The target is the acid stress-induced BolA-like protein IbaG/YrbA from Permianibacter.

Target sequence: MAISVEALQQRVQQAFPGDSVNATGDGYHFQLTVVSERFDGLRTVQRQQKVYAIVNDWIANGELHALTMKTLTPSEAAS

Starting antibody Fv, with heavy (HC) and light (LC) chains each numbered sequentially: VH: QVQLKESGPGLVAPSQSLSITCTVSGFSLTSSHIHWVRQPPGKGLEWLGVIYAGGNTAYNSALMSRVSISKDNSKSQVFLKMKSLQTDDTAMYYCARVPVTVGPQFVKFFYWGQGTSVTVSS VL: QAVVTQESALTTSPGETVTLTCRSSTGTAAALEYANWVQEKPDHLFTGLIGGASNRIPGVPARFSGSLIGDKAALTITGAQTEDEAIYFCALDIHGELVFGGGTKLTVL

Predicted starting complex, target first:
């Protein structure tokens, strides 16, 4: 069963309370932008690993086929 | 070190069933998806299906009544079974690995086995 | 139902830049962003090249690159070499199923 954009949005938002989270997708391939101060001092791979951990079960079960991410601090998002 | 090797019967009579084993090494079947793909002589590639790291399966909708994929994680083996073979099922058969964790975008990187030849003939 | 279309054949020369394209008949433009490219060499040797439209698989030579051009996924070989003579397939995930194109035979003369 494919996951919804709303389900992805909600799960990631719960992991980043108060932060900007935007999810789009077609039910198999998704795009996600997360803007959070929690990324400050982290390299892109480390930021992505934090997001990956949130949805790894969906990847393993075949419900999420691809996820493209932007993982930004607020200062990076303002540039 | 990462290897996928397909092993099958070579020759199968029409109307019989096919069993092919993909034996993997250098990675865990719990952290990769395994796809099955075939190539008939002189033709392109046809996806047969996938077994996901978590054990769920999905199949080519045109073939799903005849195709079954299963695995034994502890033996590092993935099994393709097809029933009711016809001569147009003659092909090279491949398993291909997609790691669950790759790259910055969780995108699919395909690592292919060597393939095994199956001929359906009387 | 979905058809993935590639050029049937292309000819190039060593040192030249060549671009192969891949498109879907059903207008699944989002699927192009996750296109996979695979190389077939003699003795049925398949090697993955690109995933996610533009991500080079580790170990693949830097002369191979993937991109989106208009309504197509593209594989570009910058500075083609004689060993690049091969058949190239693209694959798209369409409605949860993997669909391959017909393959492009690249000749390097």
């Amino acid at each position: 069963m494919a996951i919804s954009v709303e389900a992805l949005q909600q799960r990631v938002q719960q992991a980043f309370p108060g932060d900007s989270v935007n999810a789009t997708g077609d039910g198999y391939h998704f795009q996600l932008t997360v803007v959070s101060e929690r990324f400050d001092g982290l390299r892109t791979v480390q930021r992505q690993q934090k997001v990956y951990a949130i949805v790894n079960d969906w990847i393993a079960n075949g419900e999420l086929h691809a996820l493209t991410m932007k993982t930004l601090t607020p200062s990076e998002a303002a540039s | 070190q990462v290897q996928l090797k397909e092993s099958g019967p070579g020759l199968v009579a029409p109307s019989q069933s096919l069993s092919i084993t993909c034996t993997v090494s250098g990675f865990s079947l719990t952290s990769s998806h395994i796809h099955w793909v075939r190539q008939p002589p002189g033709k392109g590639l046809e996806w047969l299906g996938v077994i996901y790291a978590g054990g769920n399966t999905a199949y080519n909708s045109a073939l799903m009544s005849r195709v079954s994929i299963s695995k034994d994680n502890s033996k590092s083996q993935v099994f393709l079974k097809m029933k009711s073979l016809q001569t147009d099922d003659t092909a090279m058969y491949y398993c291909a690995r997609v790691p669950v964790t790759v790259g910055p975008q969780f995108v699919k990187f395909f690592y292919w086995g060597q393939g095994t030849s199956v001929t359906v003939s009387s | 139902q979905a058809v993935v279309t590639q050029e049937s054949a292309l000819t190039t020369s060593p040192g030249e830049t060549v671009t192969l394209t891949c498109r879907s008949s059903t207008g699944t433009a989002a699927a192009l962003e996750y296109a996979n490219w695979v190389q077939e060499k003699p003795d049925h040797l398949f090697t993955g090249l690109i995933g996610g439209a533009s991500n080079r698989i580790p170990g693949v030579p830097a002369r191979f690159s993937g991109s989106l051009i208009g309504d197509k996924a593209a594989l570009t070989i910058t500075g083609a070499q004689t060993e690049d003579e091969a058949i190239y397939f693209c694959a798209l995930d369409i409605h949860g199923e993997l669909v391959f194109g017909g393959g492009t035979k690249l000749t390097v003369l």

All structures and outcomes here are computed, not measured.

Problem: HC P104, in CDR-H3, hydrogen-bonds through its backbone to target Q48. Is HC P104D predicted to outperform its parent, the starting design?

Solution: No, it probably underperforms. The aspartate rests against target V45, the Q48 bond disappears, and HC Y52 loses its bond to target H65. Proline's rigidity may help shape this loop.

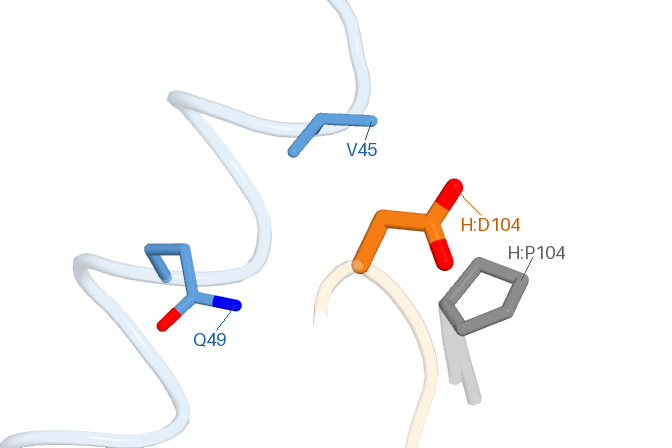
HC P104D near target V45 and Q49, with the parent overlaid on the new pose (old side chain gray, new orange, target blue). Each close-up shows one of several predicted models, with close polar atoms joined by dashes; the text goes by what most predictions agree on, which may be fewer bonds.

Problem: HC H33, in CDR-H1, hydrogen-bonds to the target's I59 backbone and contacts its A60. Should HC H33S keep, gain or lose binding?

Solution: It is predicted to lose binding, and cannot be placed reliably on the target. Serine is probably too short to reach that backbone.

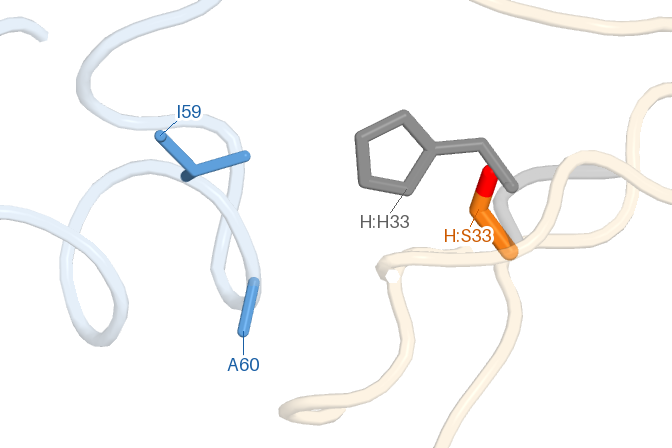
HC H33S beside target I59 and A60.

Problem: HC G54 (CDR-H2) shares a backbone hydrogen bond with target A60, HC T101 (CDR-H3) leans on target Y52, and LC H95 (CDR-L3) grazes target Y28. What word describes the predicted effect of HC G54W + HC T101L + LC H95F?

Solution: Decline, and a large one, with no trustworthy pose. Tryptophan may crowd the target helix that glycine approaches so closely, though no mutation is isolated here.

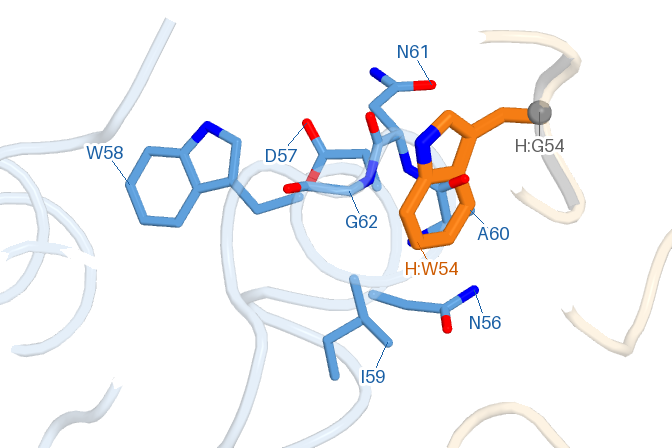
HC G54W, overlaid on the parent's pose, near target N56 through G62.

Problem: HC G54 bonds to target A60, LC A31 (CDR-L1) brushes target H29, and LC D93 (CDR-L3) contacts that histidine and hydrogen-bonds to target H65. Is HC G54K + LC A31V + LC D93M a better binder than the parent?

Solution: No, it is predicted to be far poorer, and its placement is uncertain. Bulk replacing glycine and the loss of aspartate's polar tip are both plausible causes.

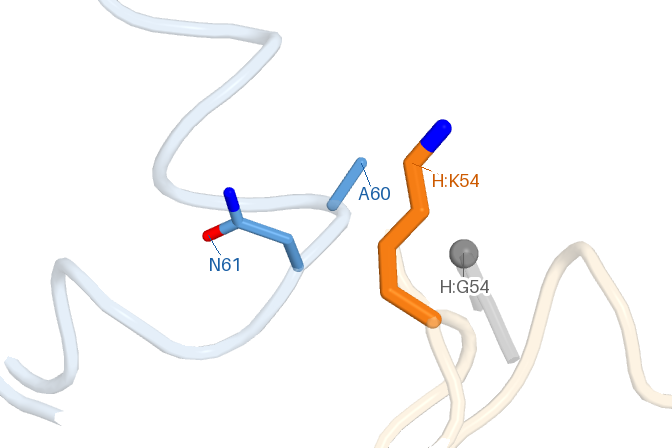
HC G54K beside target A60 and N61.

Problem: LC Y34, in CDR-L1, lies against target H29 and A66 and hydrogen-bonds to target Q31 and T68. How does LC Y34F bind compared with the parent?

Solution: Modelled binding is about the same, so the parent stays. The ring contacts target H29, A66 and T68, but tyrosine's hydrogen bonds vanish, as does the bond from HC Y52 to target H65. The ring seems to matter more than the hydroxyl.

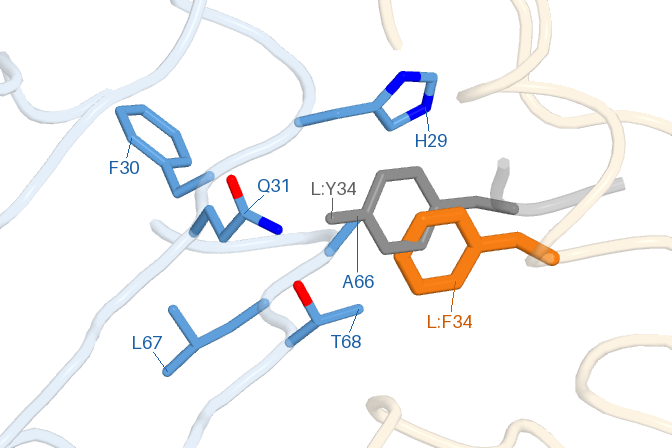
LC Y34F among target H29, Q31, A66 and T68.

Problem: HC P104 bonds to target Q48, HC F106 in the same loop presses on target Y52 and I59, and LC D93 engages target H29 and H65. What happens to binding with HC P104F + HC F106L + LC D93S?

Solution: It is predicted to fall steeply. Without a dependable pose, contacts cannot say why, though losing the stiff proline or the acidic aspartate could contribute.

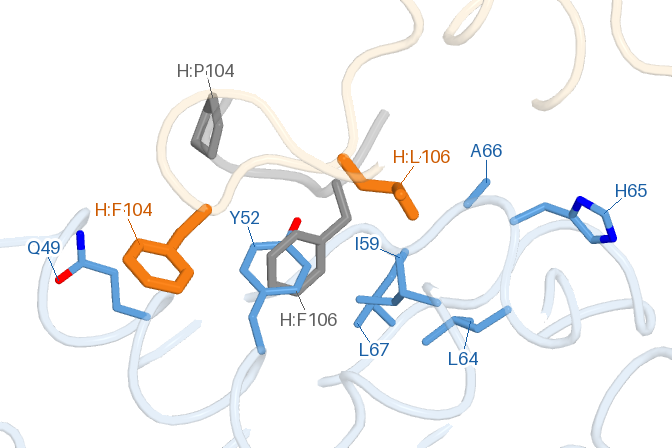
HC P104F + HC F106L near target Q49, Y52, I59 and L67.

Problem: HC H33 and G54 bond to the target backbone at I59 and A60, respectively. HC Y52 (CDR-H2) covers target N61 and G62 and bonds to target H65. Is it correct that HC H33I + HC Y52R + HC G54E outperforms the parent?

Solution: No, it is predicted to underperform badly, with no settled pose. Isoleucine cannot supply histidine's hydrogen bond, and long charged side chains may fit poorly at this helix end.

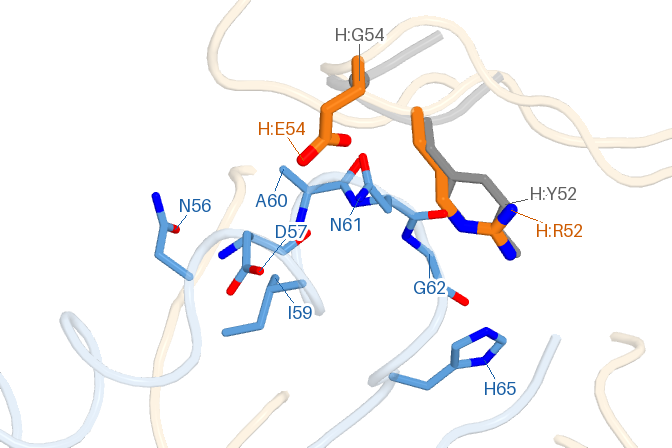
HC Y52R + HC G54E, overlaid on the parent's pose, near target A60, N61, G62 and H65.

Problem: HC H33 meets target I59 and A60, HC Y52 meets target N61, G62 and H65, and HC F106 meets target Y52 and I59. Would you expect HC H33Y + HC Y52F + HC F106L to keep, gain or lose binding?

Solution: It is expected to keep about the same binding, and the parent stays. HC Y33 preserves the bond to target I59 and touches target H65, to which HC F52 cannot hydrogen-bond. HC L106 adds contact with target H65 and L67, and both it and LC Y34 bond to that leucine's backbone. Gains and losses may cancel.

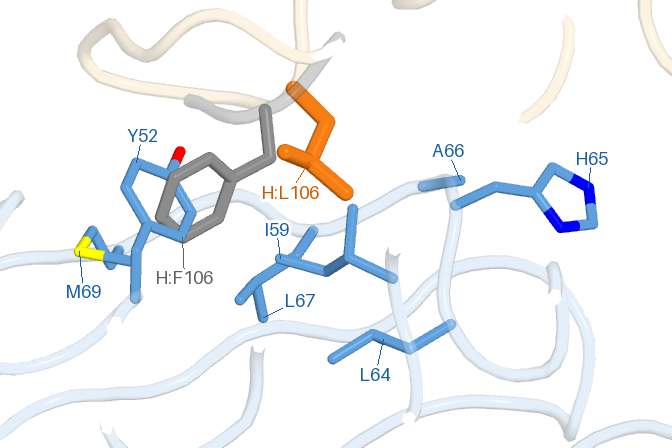
HC F106L among target Y52, I59, H65 and L67.

Problem: HC A53 (CDR-H2) touches target A60, HC F106 sits on target Y52 and I59, and LC H95 skims target Y28. What is predicted for HC A53R + HC F106M + LC H95G?

Solution: Improvement, so this variant becomes the parent. HC R53 retains target A60 and hydrogen-bonds to target N56. HC M106 spreads across target Y52, I59, L64, H65 and L67, pairing backbones with the last. LC G95 remains peripheral.

Nearby, the HC G103 backbone bonds to target Y52, while HC P104 rests on target Q48 and pairs backbones with target M69. HC H33 leaves target A60. Flexible methionine may let CDR-H3 settle along the target strand, but the mutations share the credit.

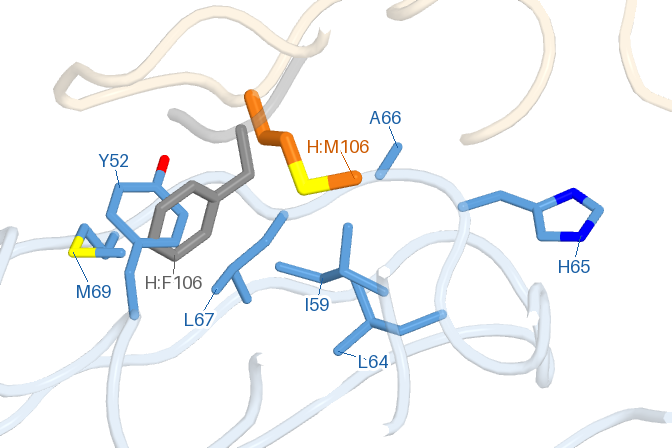
HC F106M among target Y52, I59, L64, H65 and L67.

Problem: HC G103 now offers a backbone hydrogen bond to target Y52. Does HC G103N make a better binder than the new parent?

Solution: No, a poorer one is predicted. Asparagine touches and bonds to target Y52, but HC P104 loses its packing on target Q48 and its bond to target M69. HC Y52 also loses its bond to target H65. Adding a side chain apparently shifts the loop.

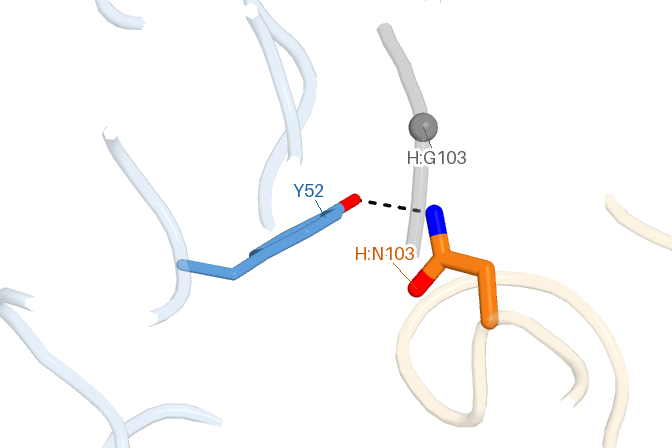
HC G103N beside target Y52, with the parent overlaid on the new pose.

Problem: HC R53 engages target N56 and A60, HC G103 bonds to target Y52, and LC G96 (CDR-L3) just reaches target Y28 and H65. How does HC R53P + HC G103R + LC G96R compare with the parent?

Solution: It is computed to bind much more weakly, and no convincing pose emerges. Proline cannot make arginine's side-chain bond, and arginines may not fit where the glycines sit.

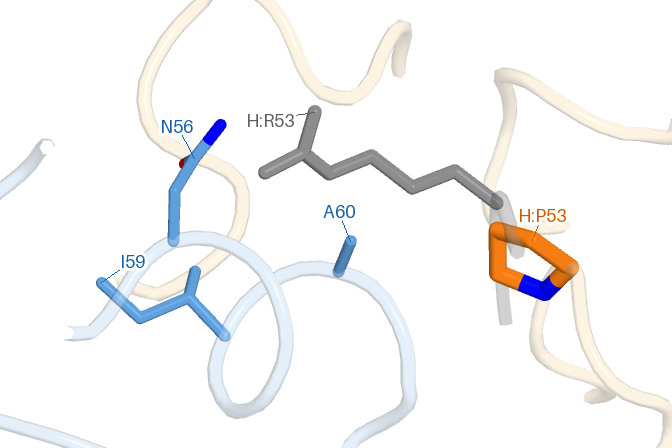
HC R53P near target N56, I59 and A60.

Problem: In this parent, LC Y34 contacts target H29 and A66 and bonds to the backbone and side chain of target T68. What happens to binding with LC Y34F now?

Solution: Predicted binding goes up, and this variant becomes the parent. LC F34 nestles against target H29, A66 and L67. HC K108 gains a bond to the target H65 backbone, and LC D93 trades packing on target H29 for a bond through its own backbone. HC Y52 loses its bond to target H65, and HC V100 leaves target I59. Since this mutation is neutral in the starting design, its benefit probably depends on how CDR-H3 now sits.

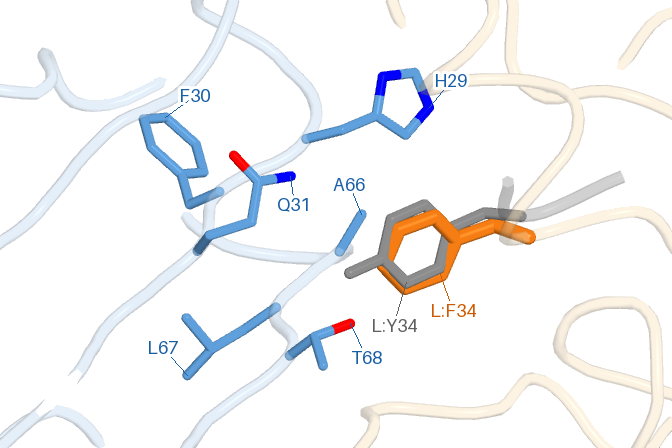
LC Y34F among target H29, A66, L67 and T68.

Problem: HC Q105, in CDR-H3, makes only glancing contact with target Y52, L67 and T68. Is it fair to say that HC Q105Y outperforms the parent?

Solution: No, it is predicted to fall far short. Tyrosine merely brushes target Q48 and Y52, and HC P104 stops packing against target Q48. These small changes do not explain so large a loss.

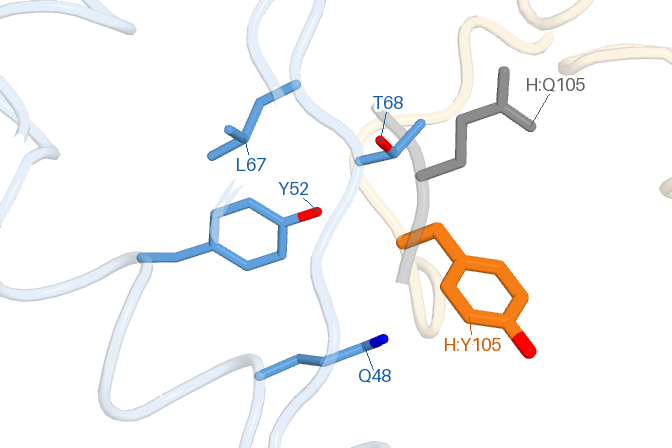
HC Q105Y near target Q48, Y52, L67 and T68.

Problem: HC V102 (CDR-H3) grazes target Y52, HC P104 holds target Q48 and M69, and LC D93 bonds to target H29 and H65. Should HC V102I + HC P104D + LC D93E keep, gain or lose binding?

Solution: It is expected to lose heavily. HC I102 finds no lasting contact, HC D104 only skims target Y52, and LC E93 keeps target H65 but not H29. The backbone bonds from HC G103 and M106 disappear, suggesting that CDR-H3 slips.

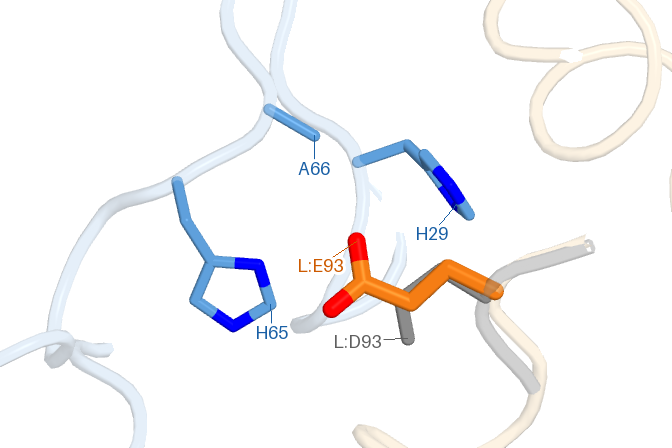
LC D93E beside target H29, H65 and A66.

Problem: HC P104 rests on target Q48 and pairs backbones with target M69. Which word sums up the prediction for HC P104D alone in this parent?

Solution: Decline. Aspartate keeps the backbone pairing and even hydrogen-bonds to target Q48. That bond probably cannot repay the loss of proline's packing and stiffness.

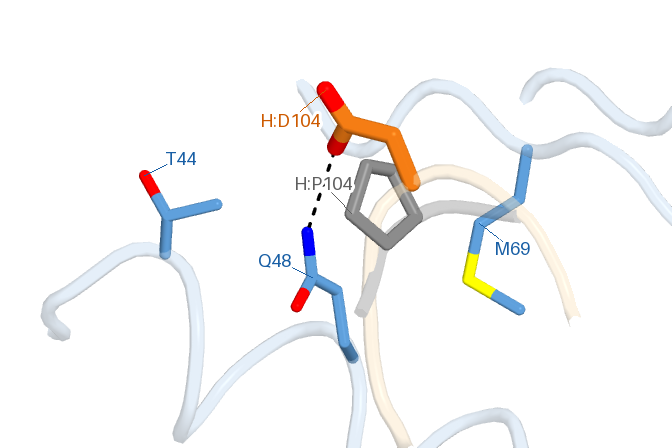
HC P104D near target T44, Q48 and M69.

Problem: HC P104 engages target Q48 and M69, HC Q105 lightly touches target Y52, L67 and T68, and LC D93 bonds to target H29 and H65. Is HC P104D + HC Q105Y + LC D93E a better binder than the parent?

Solution: No, it is predicted to be much poorer. HC Y105 contacts target I59 and H65 and bonds to the target backbone at L64 and H65, while LC E93 bonds to target H29 and H65. However, HC D104 has no stable partner, HC G103 and M106 lose their backbone bonds, and the methionine leaves target L64. New side-chain contacts seem a poor substitute for a well-seated loop.

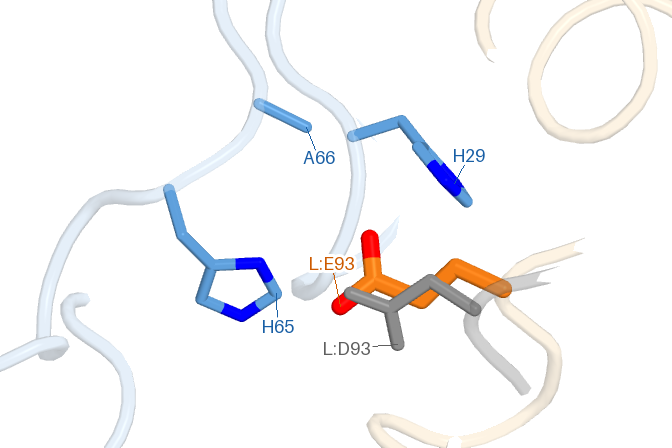
LC D93E with target H29, H65 and A66.

The best design carries HC A53R + HC F106M + LC Y34F + LC H95G. It is predicted to bind far better than the start, with moderate confidence in its modelled interface.

Final sequence: VH: QVQLKESGPGLVAPSQSLSITCTVSGFSLTSSHIHWVRQPPGKGLEWLGVIYRGGNTAYNSALMSRVSISKDNSKSQVFLKMKSLQTDDTAMYYCARVPVTVGPQMVKFFYWGQGTSVTVSS VL: QAVVTQESALTTSPGETVTLTCRSSTGTAAALEFANWVQEKPDHLFTGLIGGASNRIPGVPARFSGSLIGDKAALTITGAQTEDEAIYFCALDIGGELVFGGGTKLTVL

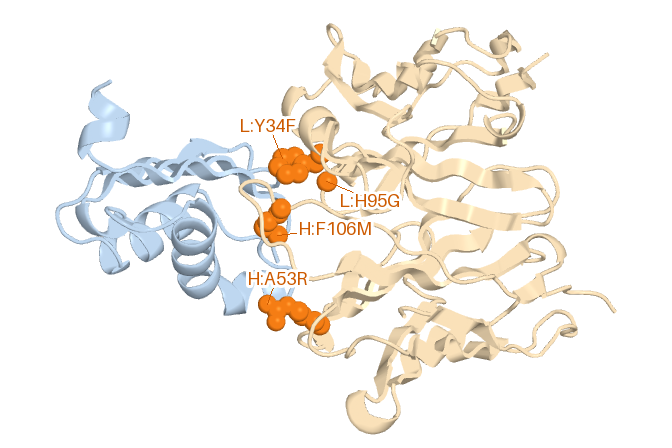
The final complex, with the target pale blue, the binder pale orange and the mutated side chains as orange spheres.

The predictions favor a CDR-H3 whose backbone pairs with target L67 and M69. They prefer glycine at HC 103, proline at HC 104, glutamine over tyrosine at HC 105, and a flexible hydrophobic residue at HC 106 reaching target Y52, I59 and L64. Against the target's N56 to G62 stretch, they favor an aromatic ring at HC 52, arginine at HC 53 and glycine at HC 54, although HC R53 and M106 are only introduced together. Around target H29 and H65, they favor phenylalanine at LC 34 and aspartate at LC 93.

They disfavor serine at HC 33, added bulk at HC 103, and any new contact bought at the expense of the loop's backbone bonds. Replacing HC G54 or LC D93 also looks risky, though that evidence comes only from combined mutations.